# Fitting a minibinder to MazG

The target is MazG nucleotide pyrophosphohydrolase, or possibly one domain of it. Its binding site is a largely helical, hydrophobic surface with a few polar and charged side chains. An 86-residue minibinder meets this site with two helices.

Target sequence: MQLSELQQEVHRYISQFKEGYFQPMTLVVRLAEELGELAREINHHYGEKPKKPDEPEGDIALEMGDLLFVLACLANRLEIDLGEAFSATMHKFRTRDRDRWTRRDRQEEDGQGGRADG

Starting binder: GDGEELIEILIMFLEVIREMLRAVLDRLRRADEEEEEEEETEGEDEDDFEESEEEDERVERRLMMAIIPPLIEVLEEIIQILRDAQ

Backbone model:
């Protein structure tokens, strides 16, 4: 799915409501809330306060979806084309992160760098 | 193993979100710079006619520009937590 199609789907959904989009500042506050919820789930799962292990991936995936939805709303409300932004970002990744795709050496050579006895 | 693959997917997702937020921030910053350039060249007339709408947009834009960088910082901390867990 192209990001423009994602934004169009979000726009079609929001357009069903007479109030339409929240104001941009409200969407940024909502974005902060969704990011905090995702961070809390990640910290509970991978940090100091492990949550129940039987649901970690389900909860995180839902929070990822919520974050994307709010971001798409914000982009639509500000008339920002995420597809163009994403394409520019991917070009940056492909030109500067070519080493990252070959950087499996960092994980394999150190072996223990990011994996403490955890 | 499987846990590390999920961590890598999360990291990639968060890196994409971070870059999209940077794109939003860059767009807001450019809009703010364009507005300041217009004020330097035509300031008096625009102050009279566009004051209420332009001021509301400017205030909201600058507030978003103040909030988004801390969100990017939170993303970077989450990414670091995930990298440390690998």
């Amino acid at each position: 799915m192209q990001l423009s199609e994602l934004q169009q789907e979000v726009h079609r959904y929001i357009s069903q409501f007479k109030e339409g989009y929240f104001q941009p500042m409200t969407l940024v506050v909502r974005l902060a809330e969704e990011l905090g919820e995702l961070a809390r789930e990640i910290n509970h799962h991978y940090g100091e306060k492990p949550k129940k292990p039987d649901e970690p991936e389900g909860d995180i995936a839902l929070e990822m979806g919520d974050l994307l939805f709010v971001l798409a709303c914000l982009a639509n409300r500000l008339e920002i084309d995420l597809g163009e932004a994403f394409s520019a970002t991917m070009h940056k990744f492909r030109t500067r992160d070519r080493d990252r795709w070959t950087r499996r050496d960092r994980q394999e050579e150190d072996g223990q760098g990011g994996r403490a006895d955890g | 193993g499987d846990g590390e693959e999920l961590i890598e997917i999360l990291i990639m997702f968060l890196e994409v979100i971070r870059e999209m937020l940077r794109a939003v921030l860059d767009r807001l910053r450019r809009a703010d710079e364009e507005e300041e350039e217009e004020e330097e060249t035509e300031g008096e007339d625009e102050d009279d006619f566009e004051e209420s709408e332009e001021e509301d947009e400017r205030v909201e834009r600058r507030l978003m520009m103040a909030i988004i960088p801390p969100l990017i910082e939170v993303l970077e901390e989450i990414i670091q937590i995930l990298r440390d867990a690998q």

Every structure here, and every rise or fall in binding, is a computed prediction that no measurement has confirmed. Each step makes one or more swaps in the incumbent, the best design so far, and compares the result with it. Swaps always refer to binder residues.

## Helix 1 beside target I60

Q: Is the L10I variant predicted to bind the target worse than the starting design?

A: No, better, and it becomes the incumbent. In helix 1, binder L10 rests against target Y46, I60 and M64, while I10 keeps only target I60. The shorter list of partners does not explain the gain. Isoleucine is as large as leucine but branches nearer the backbone, a shape that may suit this spot better.

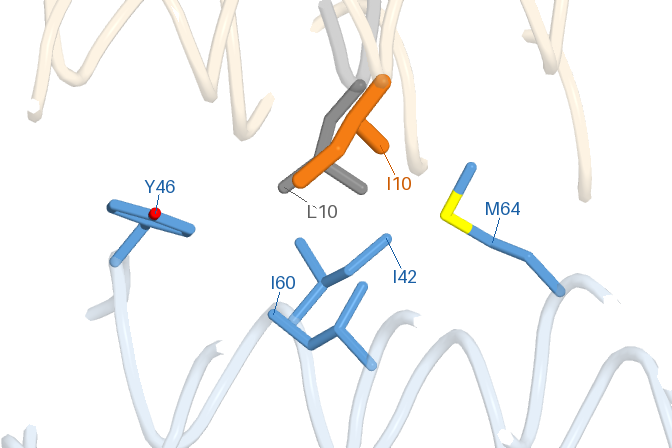
L10I is shown near target I42, Y46, I60 and M64, with the old side chain gray, the new one orange and target residues blue. Throughout, dashed lines are the polar contacts of just the one model drawn; only those that persist from model to model count as bonds in the text.

Q: True or false: the I10V variant and the incumbent are predicted to bind about equally?

A: False; the variant is predicted to bind worse, so I10 stays. Valine, one carbon smaller, trades steady packing against target I60 for glancing contact with target I42, I60 and M64. Binder A85 also loses target Y46. Taken together, the three residues tried suggest that position 10 needs both isoleucine's shape and its reach.

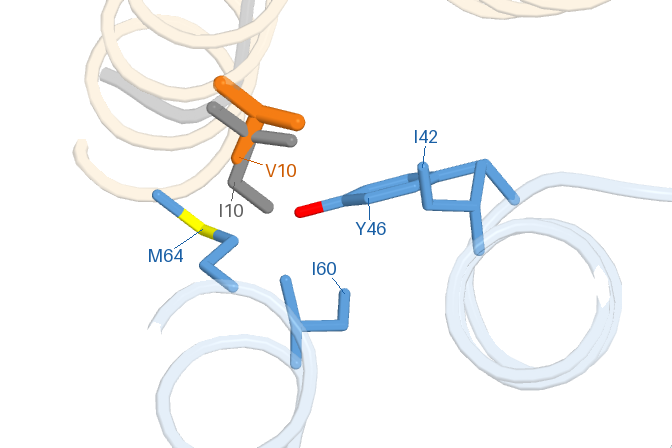
I10V is shown with target I42, Y46, I60 and M64.

## Around target M25, M64 and Y46

Q: Would the E60R variant be expected to bind less well than the incumbent?

A: Yes, far less well, and it is dropped. In helix 2, binder E60 lies against target P24 and M25 and forms a hydrogen bond to the M25 backbone. Arginine makes no lasting contact. A carboxylate can accept a hydrogen bond from a backbone NH, which arginine's positive side chain cannot do, and that may account for the loss.

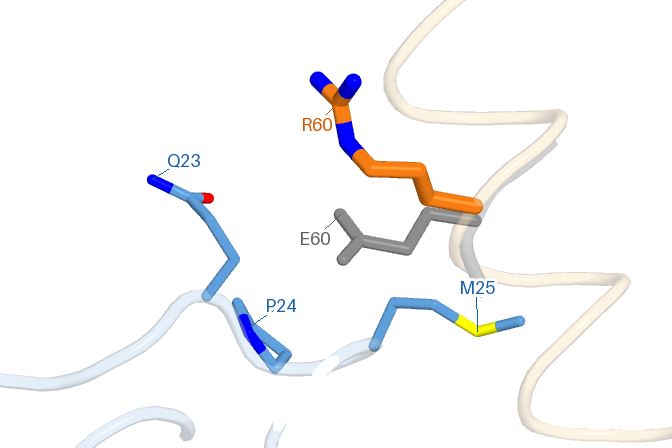
E60R is shown with target Q23, P24 and M25.

Q: Would F13L leave the modelled binder holding the target any differently?

A: Yes, it is predicted to bind far more weakly, so F13 stays. The incumbent's F13 ring, in helix 1, sits against target M64 and L68. The leucine variant cannot be placed reliably on the target, so its contacts are unknown. The broad aromatic ring probably fills space that a smaller hydrophobic side chain cannot.

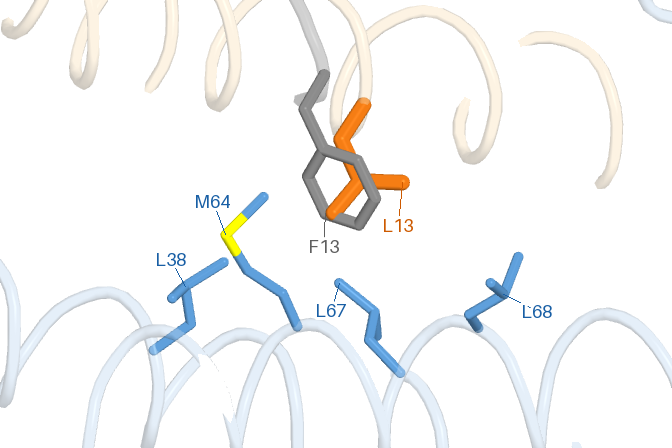
F13L is shown with target L38, M64, L67 and L68.

Q: In the prediction, is the A85I variant going to bind worse?

A: Yes, worse, and alanine is retained. Binder A85, at the end of helix 2, touches target Y46. Isoleucine does too, but binder I78 loses target I42 and binder L82 loses target Y46. The extra bulk may prop this end of the helix away from the surface.

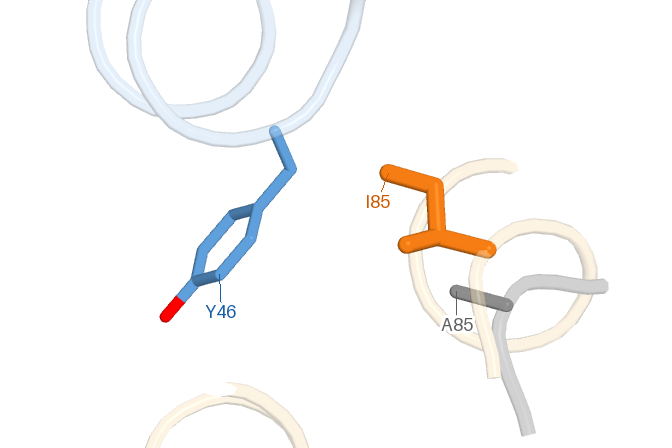
A85I is shown with target Y46.

## The helix ends, by target I80 and Y46

Q: Suppose the claim is that the V24I variant and the incumbent have about equal predicted binding. True or false?

A: True, and the incumbent stands. Binder V24, late in helix 1, contacts target I80. Isoleucine keeps that partner and reaches target L74, while binder L21 gains packing against target L71. This hydrophobic patch seems to have room for another carbon without rewarding it.

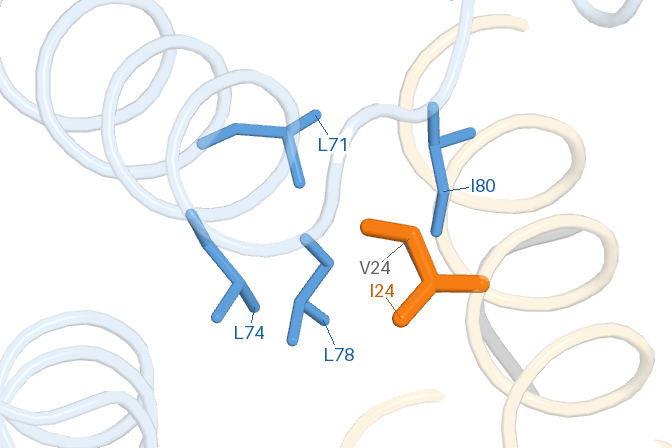
V24I is shown with target L71, L74, L78 and I80.

Q: Would the A85S variant be predicted to bind less well than the incumbent?

A: Yes, far less well, and it is set aside. Binder A85 packs against target Y46, whereas serine only grazes it, and binder F13 loses target L68. A hydroxyl may be costly to shield from water here, and serine also favors helices less than alanine does. Alongside A85I, this suggests that the position prefers something both small and nonpolar.

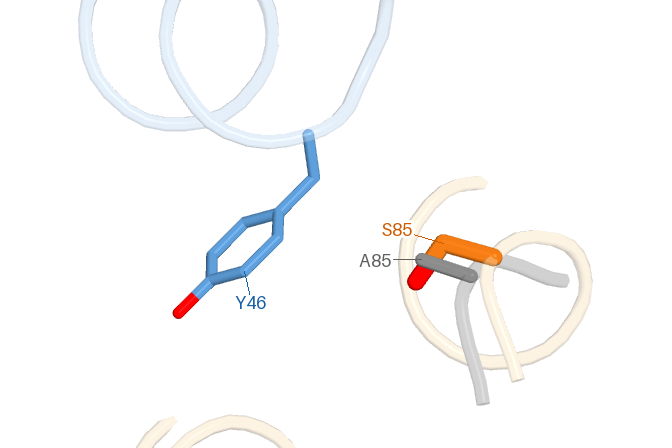
A85S is shown with target Y46.

Q: Would A23V make any difference to predicted binding?

A: Yes, it is expected to strengthen it, and V23 joins the incumbent. In helix 1, binder A23 hardly reaches target A85, but valine settles against it. Nearby, binder V16 takes over from binder E19 in packing against target T89. Valine's two extra methyl groups plausibly close a small gap opposite the target's short alanine.

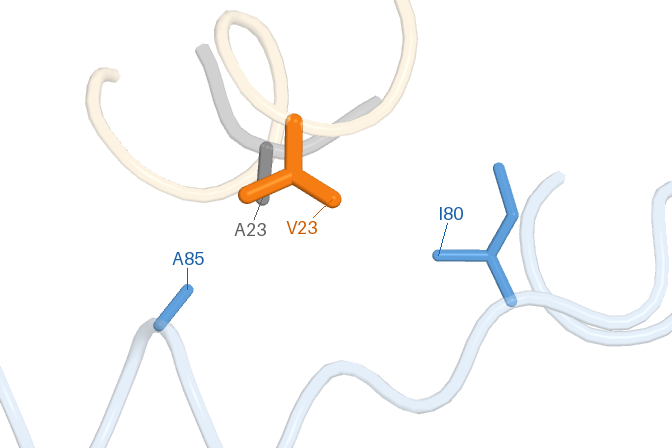
A23V is shown with target I80 and A85.

## The target surface from P24 to Y46

Q: Is the L71M variant expected to bind the target worse?

A: No, about equally, and leucine stays. Binder L71, in helix 2, contacts target A32 and L35. Flexible methionine keeps both and adds target L31. Elsewhere, binder M12, V16 and M20 pick up target W101, F93 and F86, respectively. These additions bring no clear predicted benefit, and either hydrophobic side chain appears to serve.

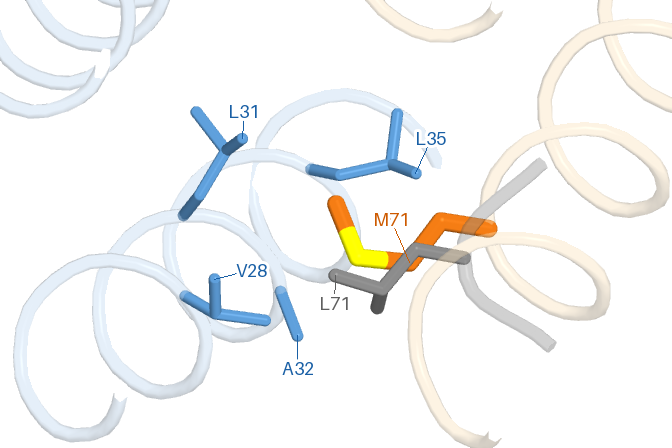
L71M is shown with target V28, L31, A32 and L35.

Q: True or false: the E60D variant and the incumbent are computed to bind about equally?

A: False; the variant is computed to bind worse, and the incumbent is unchanged. Aspartate keeps the negative charge but is one carbon shorter. It only brushes target Q23 and M25, giving up glutamate's packing against target P24 and M25 and its backbone hydrogen bond. Binder M12, E19 and M20 gain target W101, T89 and F86, respectively, apparently without compensating. The loss is milder than with arginine, suggesting that charge and reach both matter.

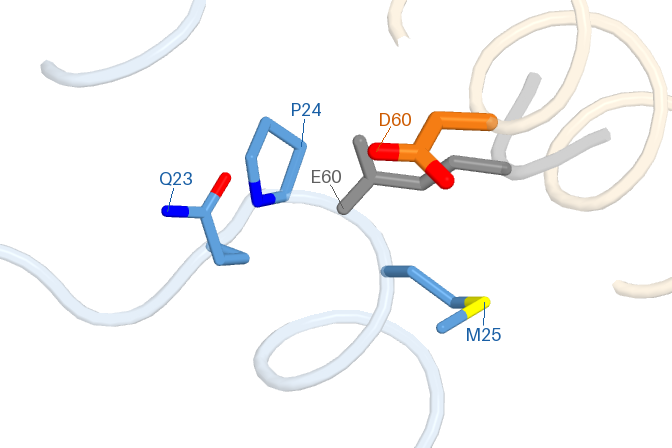
E60D is shown with target Q23, P24 and M25.

Q: Would the G3E variant, as modelled, bind less well than the incumbent?

A: Yes, less well, so glycine remains. Binder G3, at the start of helix 1, has no stable partner on the target. Glutamate reaches target Y46, and binder E19 regains target T89. These new contacts leave the result unexplained, though bringing a charge against an aromatic ring may cost it some favorable hydration.

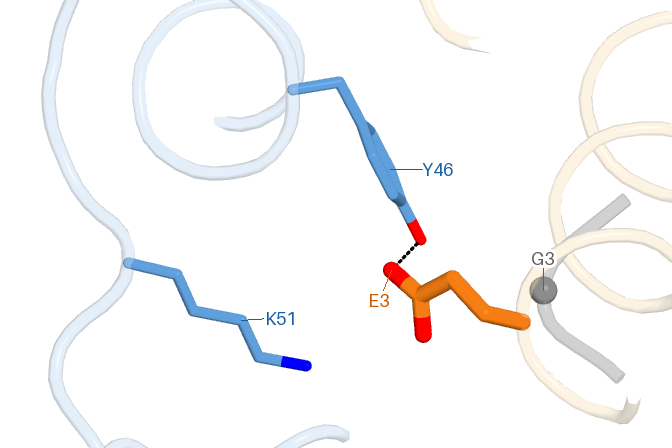
G3E is shown with target Y46 and K51.

Q: Would E60D and I78L together change how the binder is predicted to hold the target?

A: Yes, it is predicted to bind more strongly, and both swaps enter the incumbent. Binder D60 packs against target M25 but lacks glutamate's hydrogen bond and its contact with target P24. Farther along helix 2, binder I78 touches target L35, A39 and I42, while leucine keeps only the last two.

E60D alone does worse against the same incumbent, so the gain appears to come from I78L, at least when D60 is present. I78L is not tried alone. The contacts offer no clear reason, but leucine's different branching or its stronger preference for helices may improve the fit.

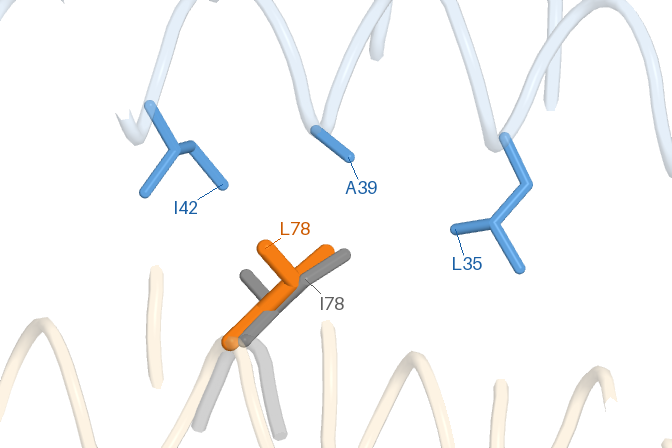
I78L is shown with target L35, A39 and I42.

## On and off the binding face

Q: Is the E76S variant predicted to bind worse?

A: No, about equally, and the swap is not kept. Neither glutamate nor serine at this helix 2 position makes steady contact with the target, which probably explains why removing the charge matters so little.

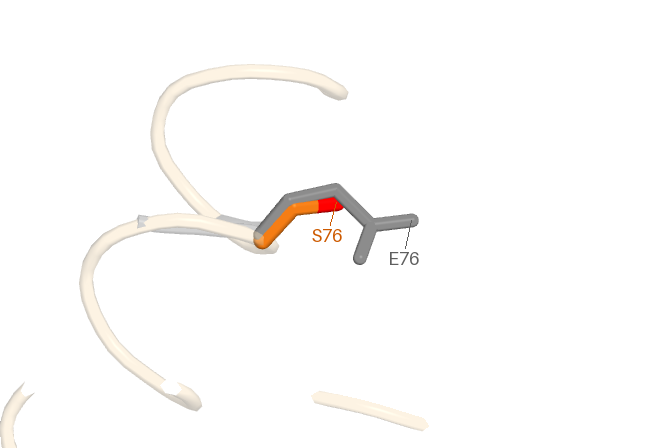
E76S is shown with no target residue near enough to draw.

Q: The L21K variant and the incumbent are expected to bind about equally: true or false?

A: False; the variant is expected to bind far worse, and leucine stays. Binder L21, in helix 1, only skims target L31 and L71, yet the lysine variant has no dependable bound arrangement. Lysine may put a charge in hydrophobic surroundings or disturb packing between the binder's own helices. Light contact with the target does not make a position free to change.

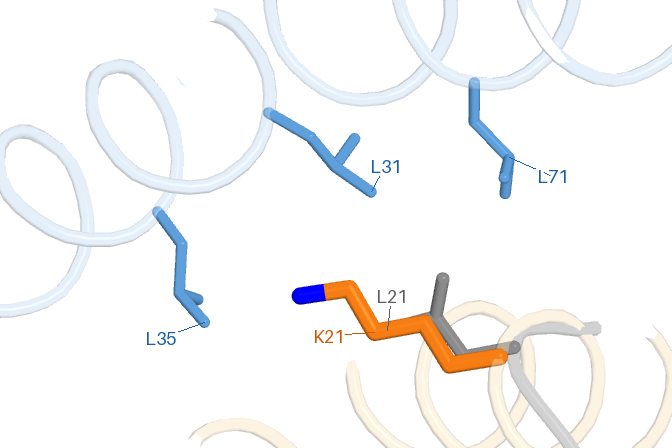
The L21K variant is laid onto the earlier design's pose, with target L31, L35 and L71.

Q: Would the I81T variant be expected to bind less well than the incumbent?

A: No, about as well, and the incumbent holds. Binder I81, late in helix 2, leans on target Y46. The smaller, more polar threonine makes only faint contact with target N43, Y46 and G47. Other binder residues also cover that tyrosine, which may make this contact dispensable.

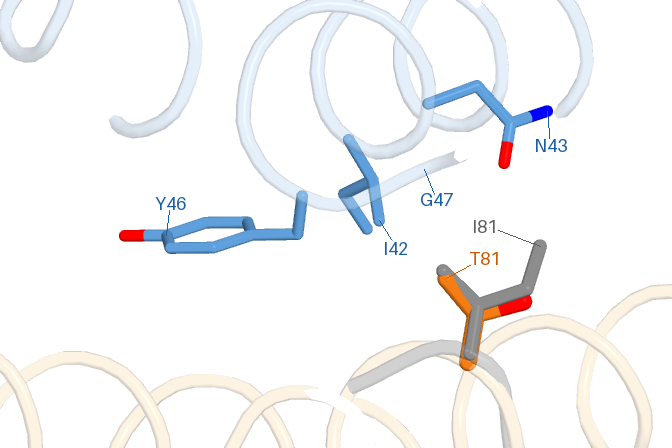
I81T is shown with target I42, N43, Y46 and G47.

Q: Would M20L leave predicted binding any different from the incumbent's?

A: No, essentially no different, so methionine is retained. Binder M20, in helix 1, nestles against target L71, L82 and F86. Leucine keeps the first two and exchanges target F86 for target A85. This patch seems to accept either of these similarly sized hydrophobic side chains.

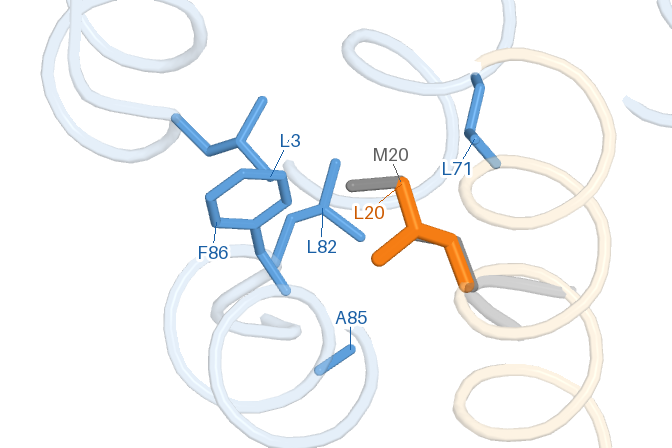
M20L is shown with target L3, L71, L82, A85 and F86.

## The whole interface

The best design carries L10I, A23V, E60D and I78L. It is predicted to bind far better than the starting design, and its interface is modelled with confidence.

Final binder: GDGEELIEIIIMFLEVIREMLRVVLDRLRRADEEEEEEEETEGEDEDDFEESEEEDERVDRRLMMAIIPPLIEVLEELIQILRDAQ

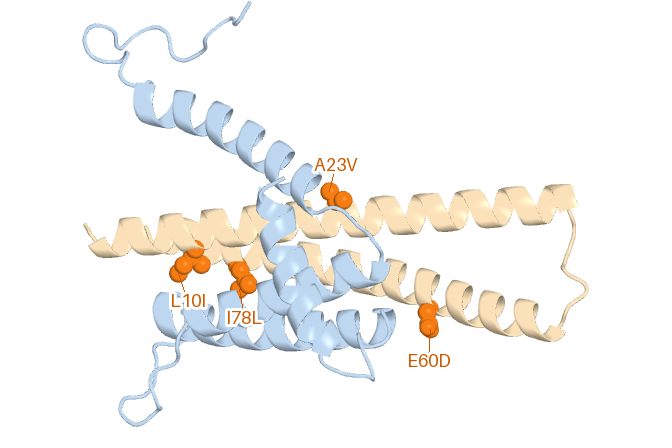
The final complex is shown with the target pale blue, the binder pale orange and the side chains that differ from the start as orange spheres.

The predictions favor a hydrophobic face on both helices, with fit counting for more than added contacts. On helix 1, they favor isoleucine at 10 against target I60, phenylalanine at 13 against target M64, L67 and L68, and valine at 23 against target A85. Binder position 21 is best left nonpolar, while 20 accepts methionine or leucine and 24 accepts valine or isoleucine. In the final model, binder E8, E15 and E19 form salt bridges with target R100, R96 and K92, respectively, though no step tests them.

On helix 2, the predictions favor an acidic residue at 60 beside target M25, with glutamate ahead of aspartate when that is the only difference. They also favor leucine or methionine at 71 against target A32 and L35, leucine at 78 (tested only with D60) against target A39 and I42, and alanine at 85 against target Y46. Binder positions 76 and 81 tolerate the small polar residues tried.

The largest predicted losses warn against a positive charge at binder position 21 or 60, leucine in place of the ring at 13, and serine at 85. Valine at 10, glutamate at 3 and bulky isoleucine at 85 are predicted to cost less, but are also best avoided.